The target is a PB1 domain-containing protein from sunflower (Helianthus annuus), possibly just one domain of it. The site combines a largely acidic helix with neighboring strands and loops.

Target sequence: MDSNDQKVRVLACSGGSWTTEDGYTMEYRPLTLTRRTLELPFDSTYSQMKSCVGKKLKLSPHYDFGMSYQLPLSSSDKNKPVVVEIHDDEDVEIFLDIANKASHGLLTLYIFRV

Starting antibody Fv: VH: EVKLHQSGAELVNPGASVKISCKAPGYTSNALRMEWVKQRPGHGLEWIGEIIIQVNLINYNEKFKDKATFTADTSSNTAYMQLSSLTSDDSAVYYCAKRQFLYWGQGTTVTVSS VL: DIELTQSPSSMYASLGERVTITCKASQDDVYYLNWFQQKPGKSPKTLIYHRNKLLDGVPSRFSGSGSGQDYSLIISSLEFEDMGIYYCLQGETFPYTFGGGTKLELK

In silico complex, binder last:
């Protein structure tokens, strides 16, 4: 049995929030930008992922935070960009699957205060 | 436990369309990712494609891109596959699957009459 | 496309026997490799996912292993209810593909 489970690398960004000036275009606006590469077990649950993120980015365990990402990653994709929040195990499964299959750099995970 | 319930068997005329549903009642998360699979007697299984509604992503197997159309209704946790321009080659059992093939529906038999 | 070649295509085994079914992939290191069972006229039932992870509710006599191009489904002690056709599948690269199946019959 292989003792090394699959891990997925992502770029975690914190110190900002999602904003919009025109009511349509979402922009992650940092006050103090922190960027870290993060390795996550591919089979992480929501609680495991959130714990791993909080520890890696040294976020306070007493403050709740949200996790989100934006797709598509490439302007050549026909889909319109959306900001997707991660709220449960299925959302994590989808995020990690997309991140694991990304062919053009790391998928960015955006952290925001709630 | 995830239980997937597919719509019943269909007897349809050549050239018509059919719409198959796949429902995950009692699931606490939205039915946001669904795979579709074709199985014909004496043939192997073929992946038709997938829908991931929360990221507005649909991936079709190239062989089926002009045959199948995926939609979903997250409020009812129901995914749909429409098959168009039916021929005898479309007579098969069609399965939905959730969580990247962890849970399977009971199958929907489509029979295209002569 | 990733081709999955199962062997044997069919086999006979006795109750209590250790059974090994293999799946050879045309590409190295397929992580999204699942095993499922299908009985005649029934829907698939997943046993193993991500190479070696046992799906909840599946008896512990089932296990999966492998790396590189070679993957195995193992039944440590065959029971009567284990008769059927076993398939591997990959969810690594589009289009997702399936093995041809291995029919397991009682000797």
């Amino acid at each position: 049995m292989d003792s090394n489970d699959q891990k997925v690398r992502v770029l975690a960004c914190s110190g900002g929030s999602w904003t919009t000036e025109d009511g349509y275009t979402m922009e992650y606006r940092p006050l103090t930008l922190t960027r870290r590469t993060l390795e996550l077990p591919f089979d992480s649950t929501y609680s495991q992922m959130k714990s791993c993120v909080g520890k890696k980015l040294k976020l306070s365990p007493h403050y709740d935070f949200g996790m989100s990402y934006q797709l598509p990653l490439s302007s050549s994709d026909k889909n319109k960009p959306v900001v997707v929040e991660i709220h449960d195990d299925e959302d994590v499964e989808i995020f990690l699957d997309i991140a694991n299959k990304a062919s053009h750099g790391l998928l960015t995970l955006y952290i925001f205060r709630v | 436990e995830v239980k997937l319930h597919q719509s019943g068997a269909e007897l349809v005329n050549p050239g018509a369309s059919v719409k198959i549903s796949c429902k995950a009642p009692g699931y606490t998360s939205n039915a946001l990712r669904m795979e579709w699979v074709k199985q014909r007697p004496g043939h192997g299984l073929e992946w038709i494609g997938e829908i991931i509604i929360q990221v507005n992503l649909i991936n079709y197997n190239e062989k089926f891109k002009d045959k199948a159309t995926f939609t979903a209704d997250t409020s009812s946790n129901t995914a749909y596959m429409q098959l168009s321009s039916l021929t005898s080659d479309d007579s098969a059992v069609y399965y939905c699957a959730k969580r990247q093939f962890l849970y399977w529906g009971q199958g929907t038999t489509v029979t295209v009459s002569s | 496309d990733i081709e999955l070649t199962q062997s044997p295509s069919s086999m006979y085994a006795s109750l209590g026997e250790r059974v090994t079914i293999t799946c050879k992939a045309s590409q190295d290191d397929v992580y999204y490799l699942n095993w499922f069972q299908q009985k005649p006229g029934k829907s698939p039932k997943t046993l193993i996912y991500h190479r070696n992870k046992l799906l909840d509710g599946v008896p512990s006599r089932f296990s999966g292993s492998g790396s590189g191009q070679d993957y195995s489904l193992i039944i440590s002690s065959l029971e009567f209810e284990d008769m059927g056709i076993y398939y591997c599948l990959q969810g690594e690269t589009f289009p997702y593909t399936f093995g041809g199946g291995t029919k397991l019959e009682l000797k």

Every structure and binding verdict here comes from computation, with no experiment behind it. Numbering is sequential along each chain. Antibody residues are marked heavy or light, and all others belong to the target.

At the start, heavy Arg33, Lys98 and Arg99 form salt bridges with target Asp97, Glu90 and Glu93, respectively. The light chain meets target Phe42, Asp43 and Lys101. Each step mutates the incumbent, the best design so far.

## Step 1: CDR-H2 and CDR-L3

What happens when heavy I52R is paired with light E92Q?

Prediction: The pair is strongly disfavored by the calculation. Heavy Ile52 originally rests against target Ile94, while light Glu92 grazes target Lys101. Replacing a hydrophobic contact with a long, charged side chain may be responsible, but the variant cannot be placed reliably, and neither mutation is tested alone.

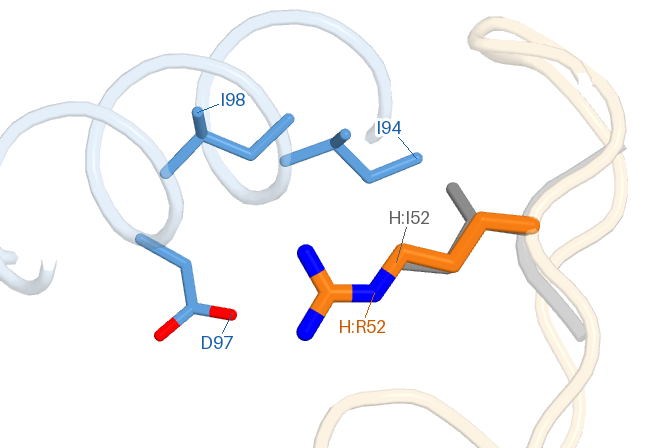
Heavy I52R overlaid on the earlier pose, with the old side chain gray, the new one orange, and target Ile94, Asp97 and Ile98 blue. The close-ups each come from a single predicted structure, whose polar contacts are dashed; the text follows the consensus of the predictions, so the two can differ.

## Step 2: CDR-H1 and CDR-L3

How do heavy A31I and light E92N fare together?

Prediction: Predicted affinity rises, and this becomes the incumbent. Heavy Ala31 has no stable contact, whereas the larger isoleucine reaches hydrophobic target Val84 and Ile94. Light Asn92 turns a glancing contact with target Lys101 into a backbone hydrogen bond. Heavy Val55 also gains packing against target Val82, and light Phe94 against target Lys101. Either mutation, or both, could supply the benefit.

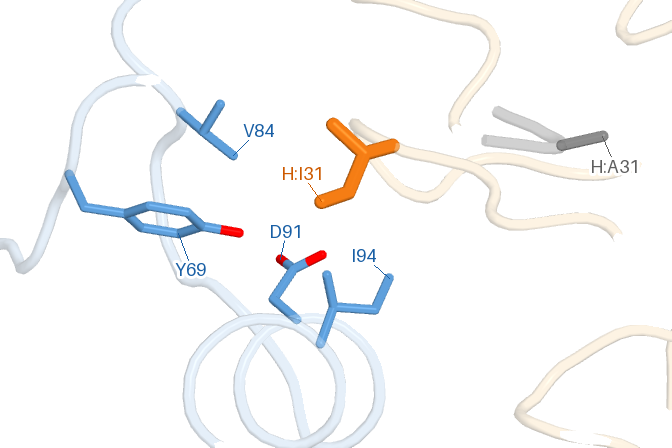
Heavy A31I near target Tyr69, Val84, Asp91 and Ile94, with the old binder overlaid on the new pose.

## Step 3: CDR-H2 and CDR-L1

What about heavy V55I with light Y31L?

Prediction: This variant is predicted to bind worse. Heavy Ile55 meets target Leu71 and Val82, as valine does. Light Leu31 still lies against target Gln6 and Phe42, but loses tyrosine's hydrogen bond to Gln6 and packing with Asn4. Light Phe94 also loses its packing with target Lys101. These losses plausibly explain the decline.

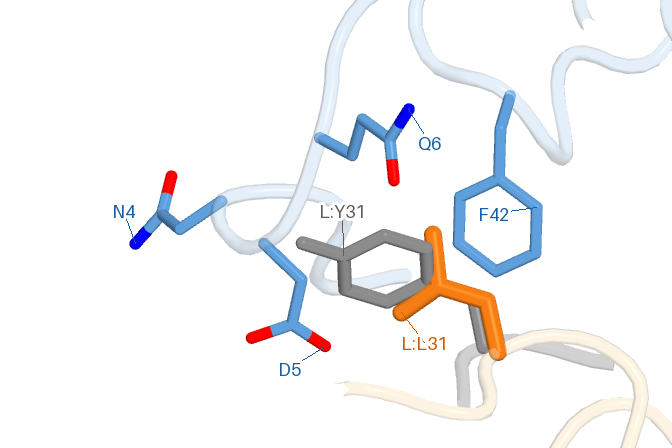
Light Y31L beside target Asn4, Asp5, Gln6 and Phe42.

## Step 4: Light position 50

Does light H50Y make a difference?

Prediction: Predicted binding is essentially unchanged, so the incumbent stays. Either ring sits against target Phe42 and Asp43, and the larger one finds no new partner.

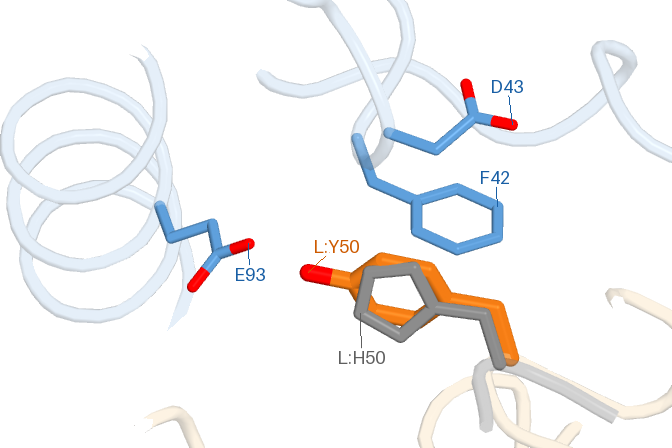
Light H50Y with target Phe42, Asp43 and Glu93.

## Step 5: Light position 32

What follows from light Y32L?

Prediction: The mutation is predicted to be tolerated, but brings no clear gain and is not kept. Leucine preserves the packing against target Phe42, suggesting that an aromatic ring is optional here. Elsewhere, heavy Ser29 gains a hydrogen bond to target Glu90.

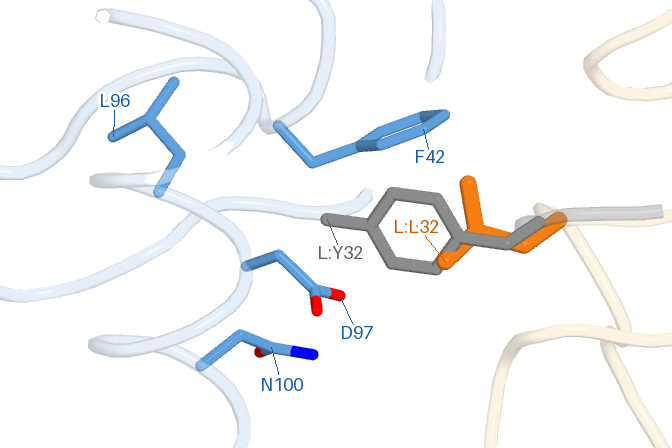
Light Y32L among target Phe42, Leu96, Asp97 and Asn100.

## Step 6: Two tyrosines

How does the design respond to heavy Y27I and light Y96D?

Prediction: Predicted affinity falls. Heavy Tyr27 both packs and hydrogen-bonds with target Glu90, as light Tyr96 does with target Lys101. Their replacements retain almost none of this, even though aspartate complements lysine's charge. A new hydrogen bond from heavy Gln100 to target Asp97 apparently cannot compensate.

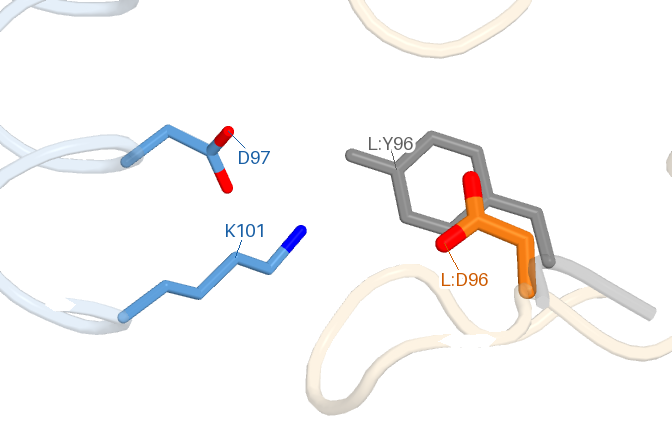
Light Y96D near target Asp97 and Lys101.

## Step 7: CDR-L1 and CDR-L3

Where does light Y32T/Y96R lead?

Prediction: The combination is predicted to be damaging. Light Thr32 scarcely reaches target Phe42. Light Arg96 gains a salt bridge to target Asp97, but gives up tyrosine's contacts with Lys101 and puts a positive charge beside it. Lost contacts and repulsion may both contribute.

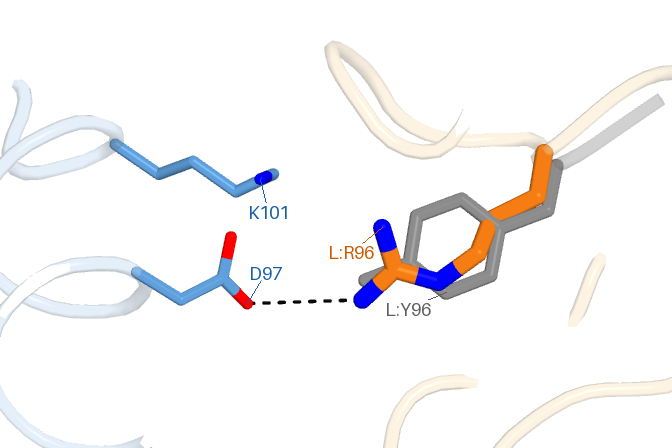
Light Y96R with target Asp97 and Lys101.

## Step 8: Heavy position 98

What is the effect of heavy K98Y?

Prediction: Predicted binding is sharply reduced. Tyrosine packs and hydrogen-bonds with target Glu90, but lysine's salt bridge disappears, as does the hydrogen bond from heavy Tyr27 to that glutamate. A bulky neutral ring seems a poor substitute for positive charge here.

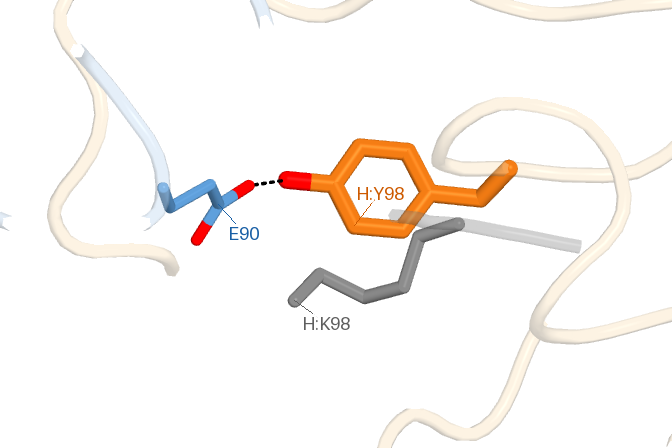
Heavy K98Y beside target Glu90.

## Step 9: CDR-H2 and CDR-L2

What if heavy I52A accompanies light H50V?

Prediction: The calculation strongly disfavors this pair. In the incumbent, heavy Ile52 only brushes target Ile94 and Ile98, while light His50 lies against target Phe42 and Asp43. Smaller side chains might leave gaps, but the variant's pose is too uncertain to tell.

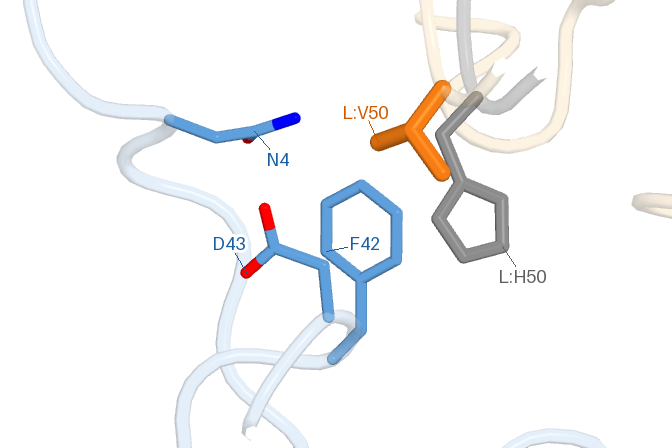
Light H50V with target Asn4, Phe42 and Asp43.

## Step 10: Light position 94

How does light F94L compare with the incumbent?

Prediction: It is predicted to bind worse. Phenylalanine leans on target Lys101, whereas leucine makes no lasting contact. The broad ring probably offers a better surface for lysine's hydrocarbon stem.

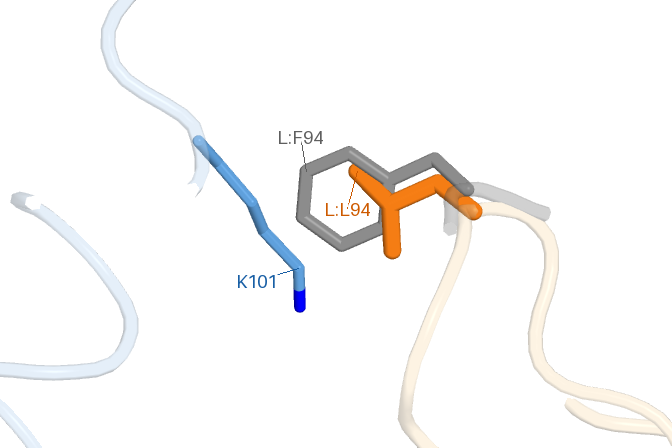
Light F94L near target Lys101.

## Step 11: Light position 51

What does light R51P do?

Prediction: Predicted affinity holds about level, and the incumbent remains. Arginine only skims target Asn4 and proline has no steady partner, so there is apparently little to lose.

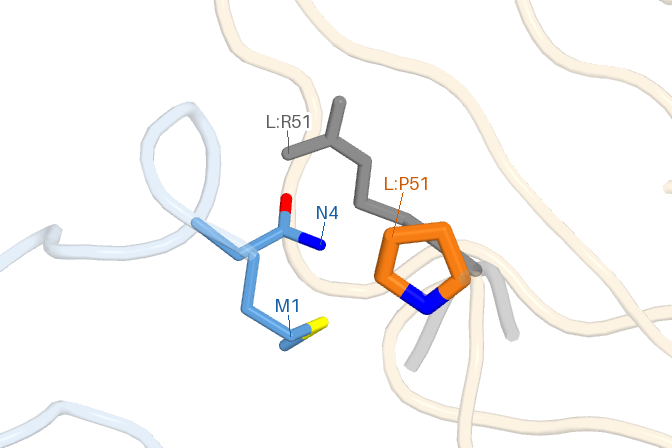
Light R51P with target Met1 and Asn4.

## Step 12: Heavy position 54

How does heavy Q54R turn out?

Prediction: It is predicted to be advantageous and joins the incumbent. Glutamine has no stable contact, but arginine lies along target Val84 and Ile94, hydrogen-bonds to the Glu85 backbone and forms a salt bridge with Asp91. Its long stem and charged tip appear to suit this hydrophobic patch with an acidic rim.

The pose also shifts. Heavy Leu32 and Ile52 take over from heavy Ile31 against target Ile94, and heavy Tyr27 loses its hydrogen bond to target Glu90.

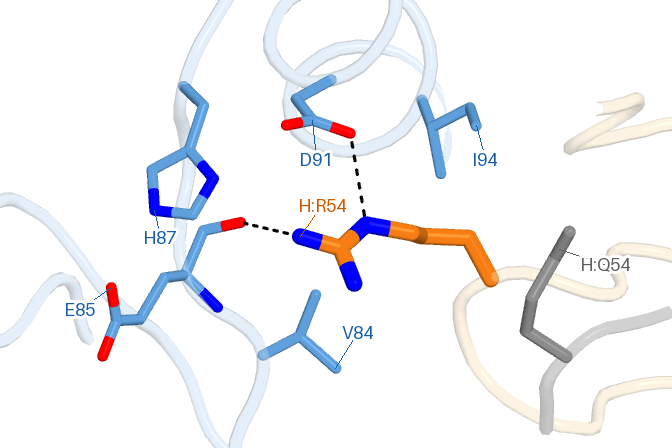
Heavy Q54R among target Val84, Glu85, His87, Asp91 and Ile94, with the old binder overlaid on the new pose.

## Step 13: CDR-H1 and CDR-L1

What comes of heavy R33K plus light Y32H?

Prediction: Predicted binding is reduced. Heavy Lys33 keeps the salt bridge to target Asp97 and adds packing with Ile94, while light His32 still meets target Phe42. The pose moves, restoring contacts at heavy Ile31 and Lys98 but removing those at heavy Leu32 and Ile52. This exchange does not clearly explain the result.

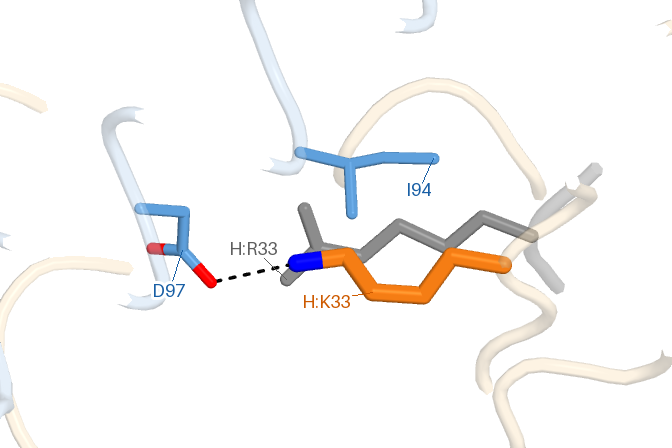
Heavy R33K beside target Ile94 and Asp97.

## Step 14: CDR-H1 and CDR-H2

How is heavy L32I/R54Y judged?

Prediction: It is disfavored by the calculation. Heavy Tyr54 keeps none of arginine's contacts, and heavy Ile32 only grazes target Glu90, where leucine meets both Glu90 and Ile94. The pose shifts too, so the cost cannot be assigned to one loss.

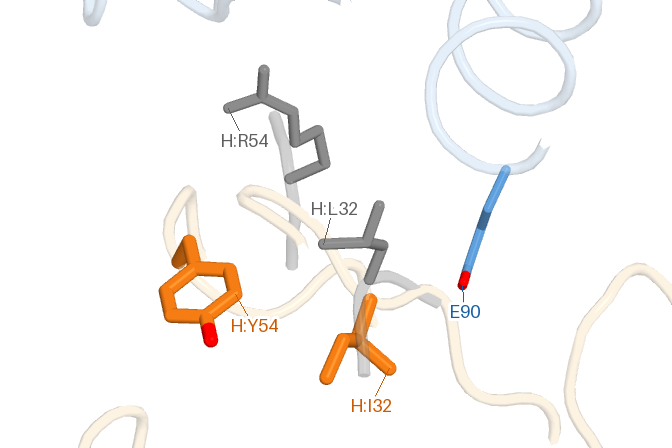
Heavy L32I/R54Y near target Glu90, with the old binder overlaid on the new pose.

## Step 15: Heavy 30 and light 32

What results from heavy N30R with light Y32L?

Prediction: Predicted binding stays about the same, and neither mutation is kept. Heavy Arg30 makes only marginal contact with target Glu90, where asparagine has no steady partner. Light Leu32 again preserves packing against target Phe42.

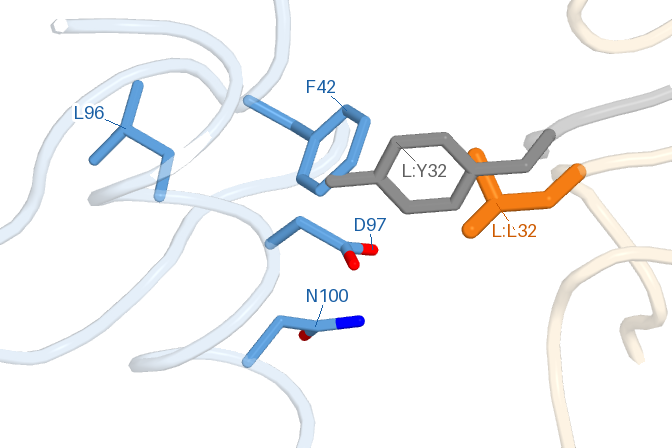
Light Y32L with target Phe42, Leu96, Asp97 and Asn100.

## What this target wants

The best design carries heavy A31I/Q54R and light E92N. Its interface is confidently modelled, and it is predicted to bind far better than the start.

Final sequence: VH: EVKLHQSGAELVNPGASVKISCKAPGYTSNILRMEWVKQRPGHGLEWIGEIIIRVNLINYNEKFKDKATFTADTSSNTAYMQLSSLTSDDSAVYYCAKRQFLYWGQGTTVTVSS VL: DIELTQSPSSMYASLGERVTITCKASQDDVYYLNWFQQKPGKSPKTLIYHRNKLLDGVPSRFSGSGSGQDYSLIISSLEFEDMGIYYCLQGNTFPYTFGGGTKLELK

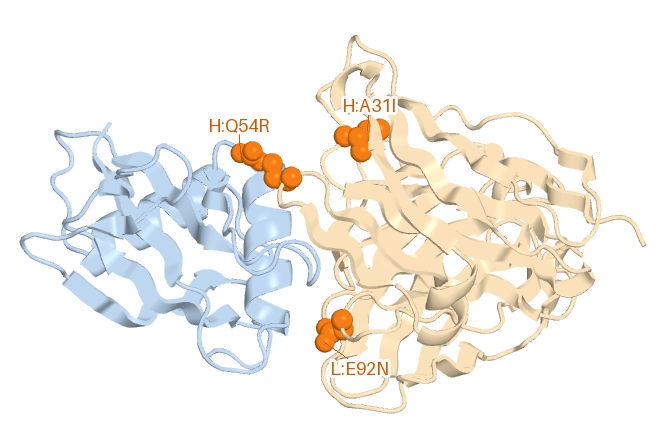
The whole complex, with the target pale blue, the binder pale orange, and heavy A31I/Q54R and light E92N as orange spheres.

The predictions favor positive charges facing the acidic helix: heavy Arg54, Arg99 and Arg33 pair with target Asp91, Glu93 and Asp97. Heavy Lys98 is also strongly preferred to tyrosine where tested, although its salt bridge is absent from the final pose. Hydrophobic heavy Leu32, Ile52 and Val55 cover the patch running from target Ile94 to Val84, Leu71 and Tyr69.

On the light chain, the calculation favors aromatic Phe94 and hydrogen-bonding Tyr96 around target Lys101. Light Tyr31, Tyr32 and His50 surround target Phe42, with leucine tolerated at light 32 and tyrosine at light 50, while light Lys53 pairs with target Asp43.

The predictions argue against removing the rings around target Lys101. More tentatively, since the evidence comes from paired mutations, they discourage positive charge beside that lysine, and arginine or alanine at heavy 52.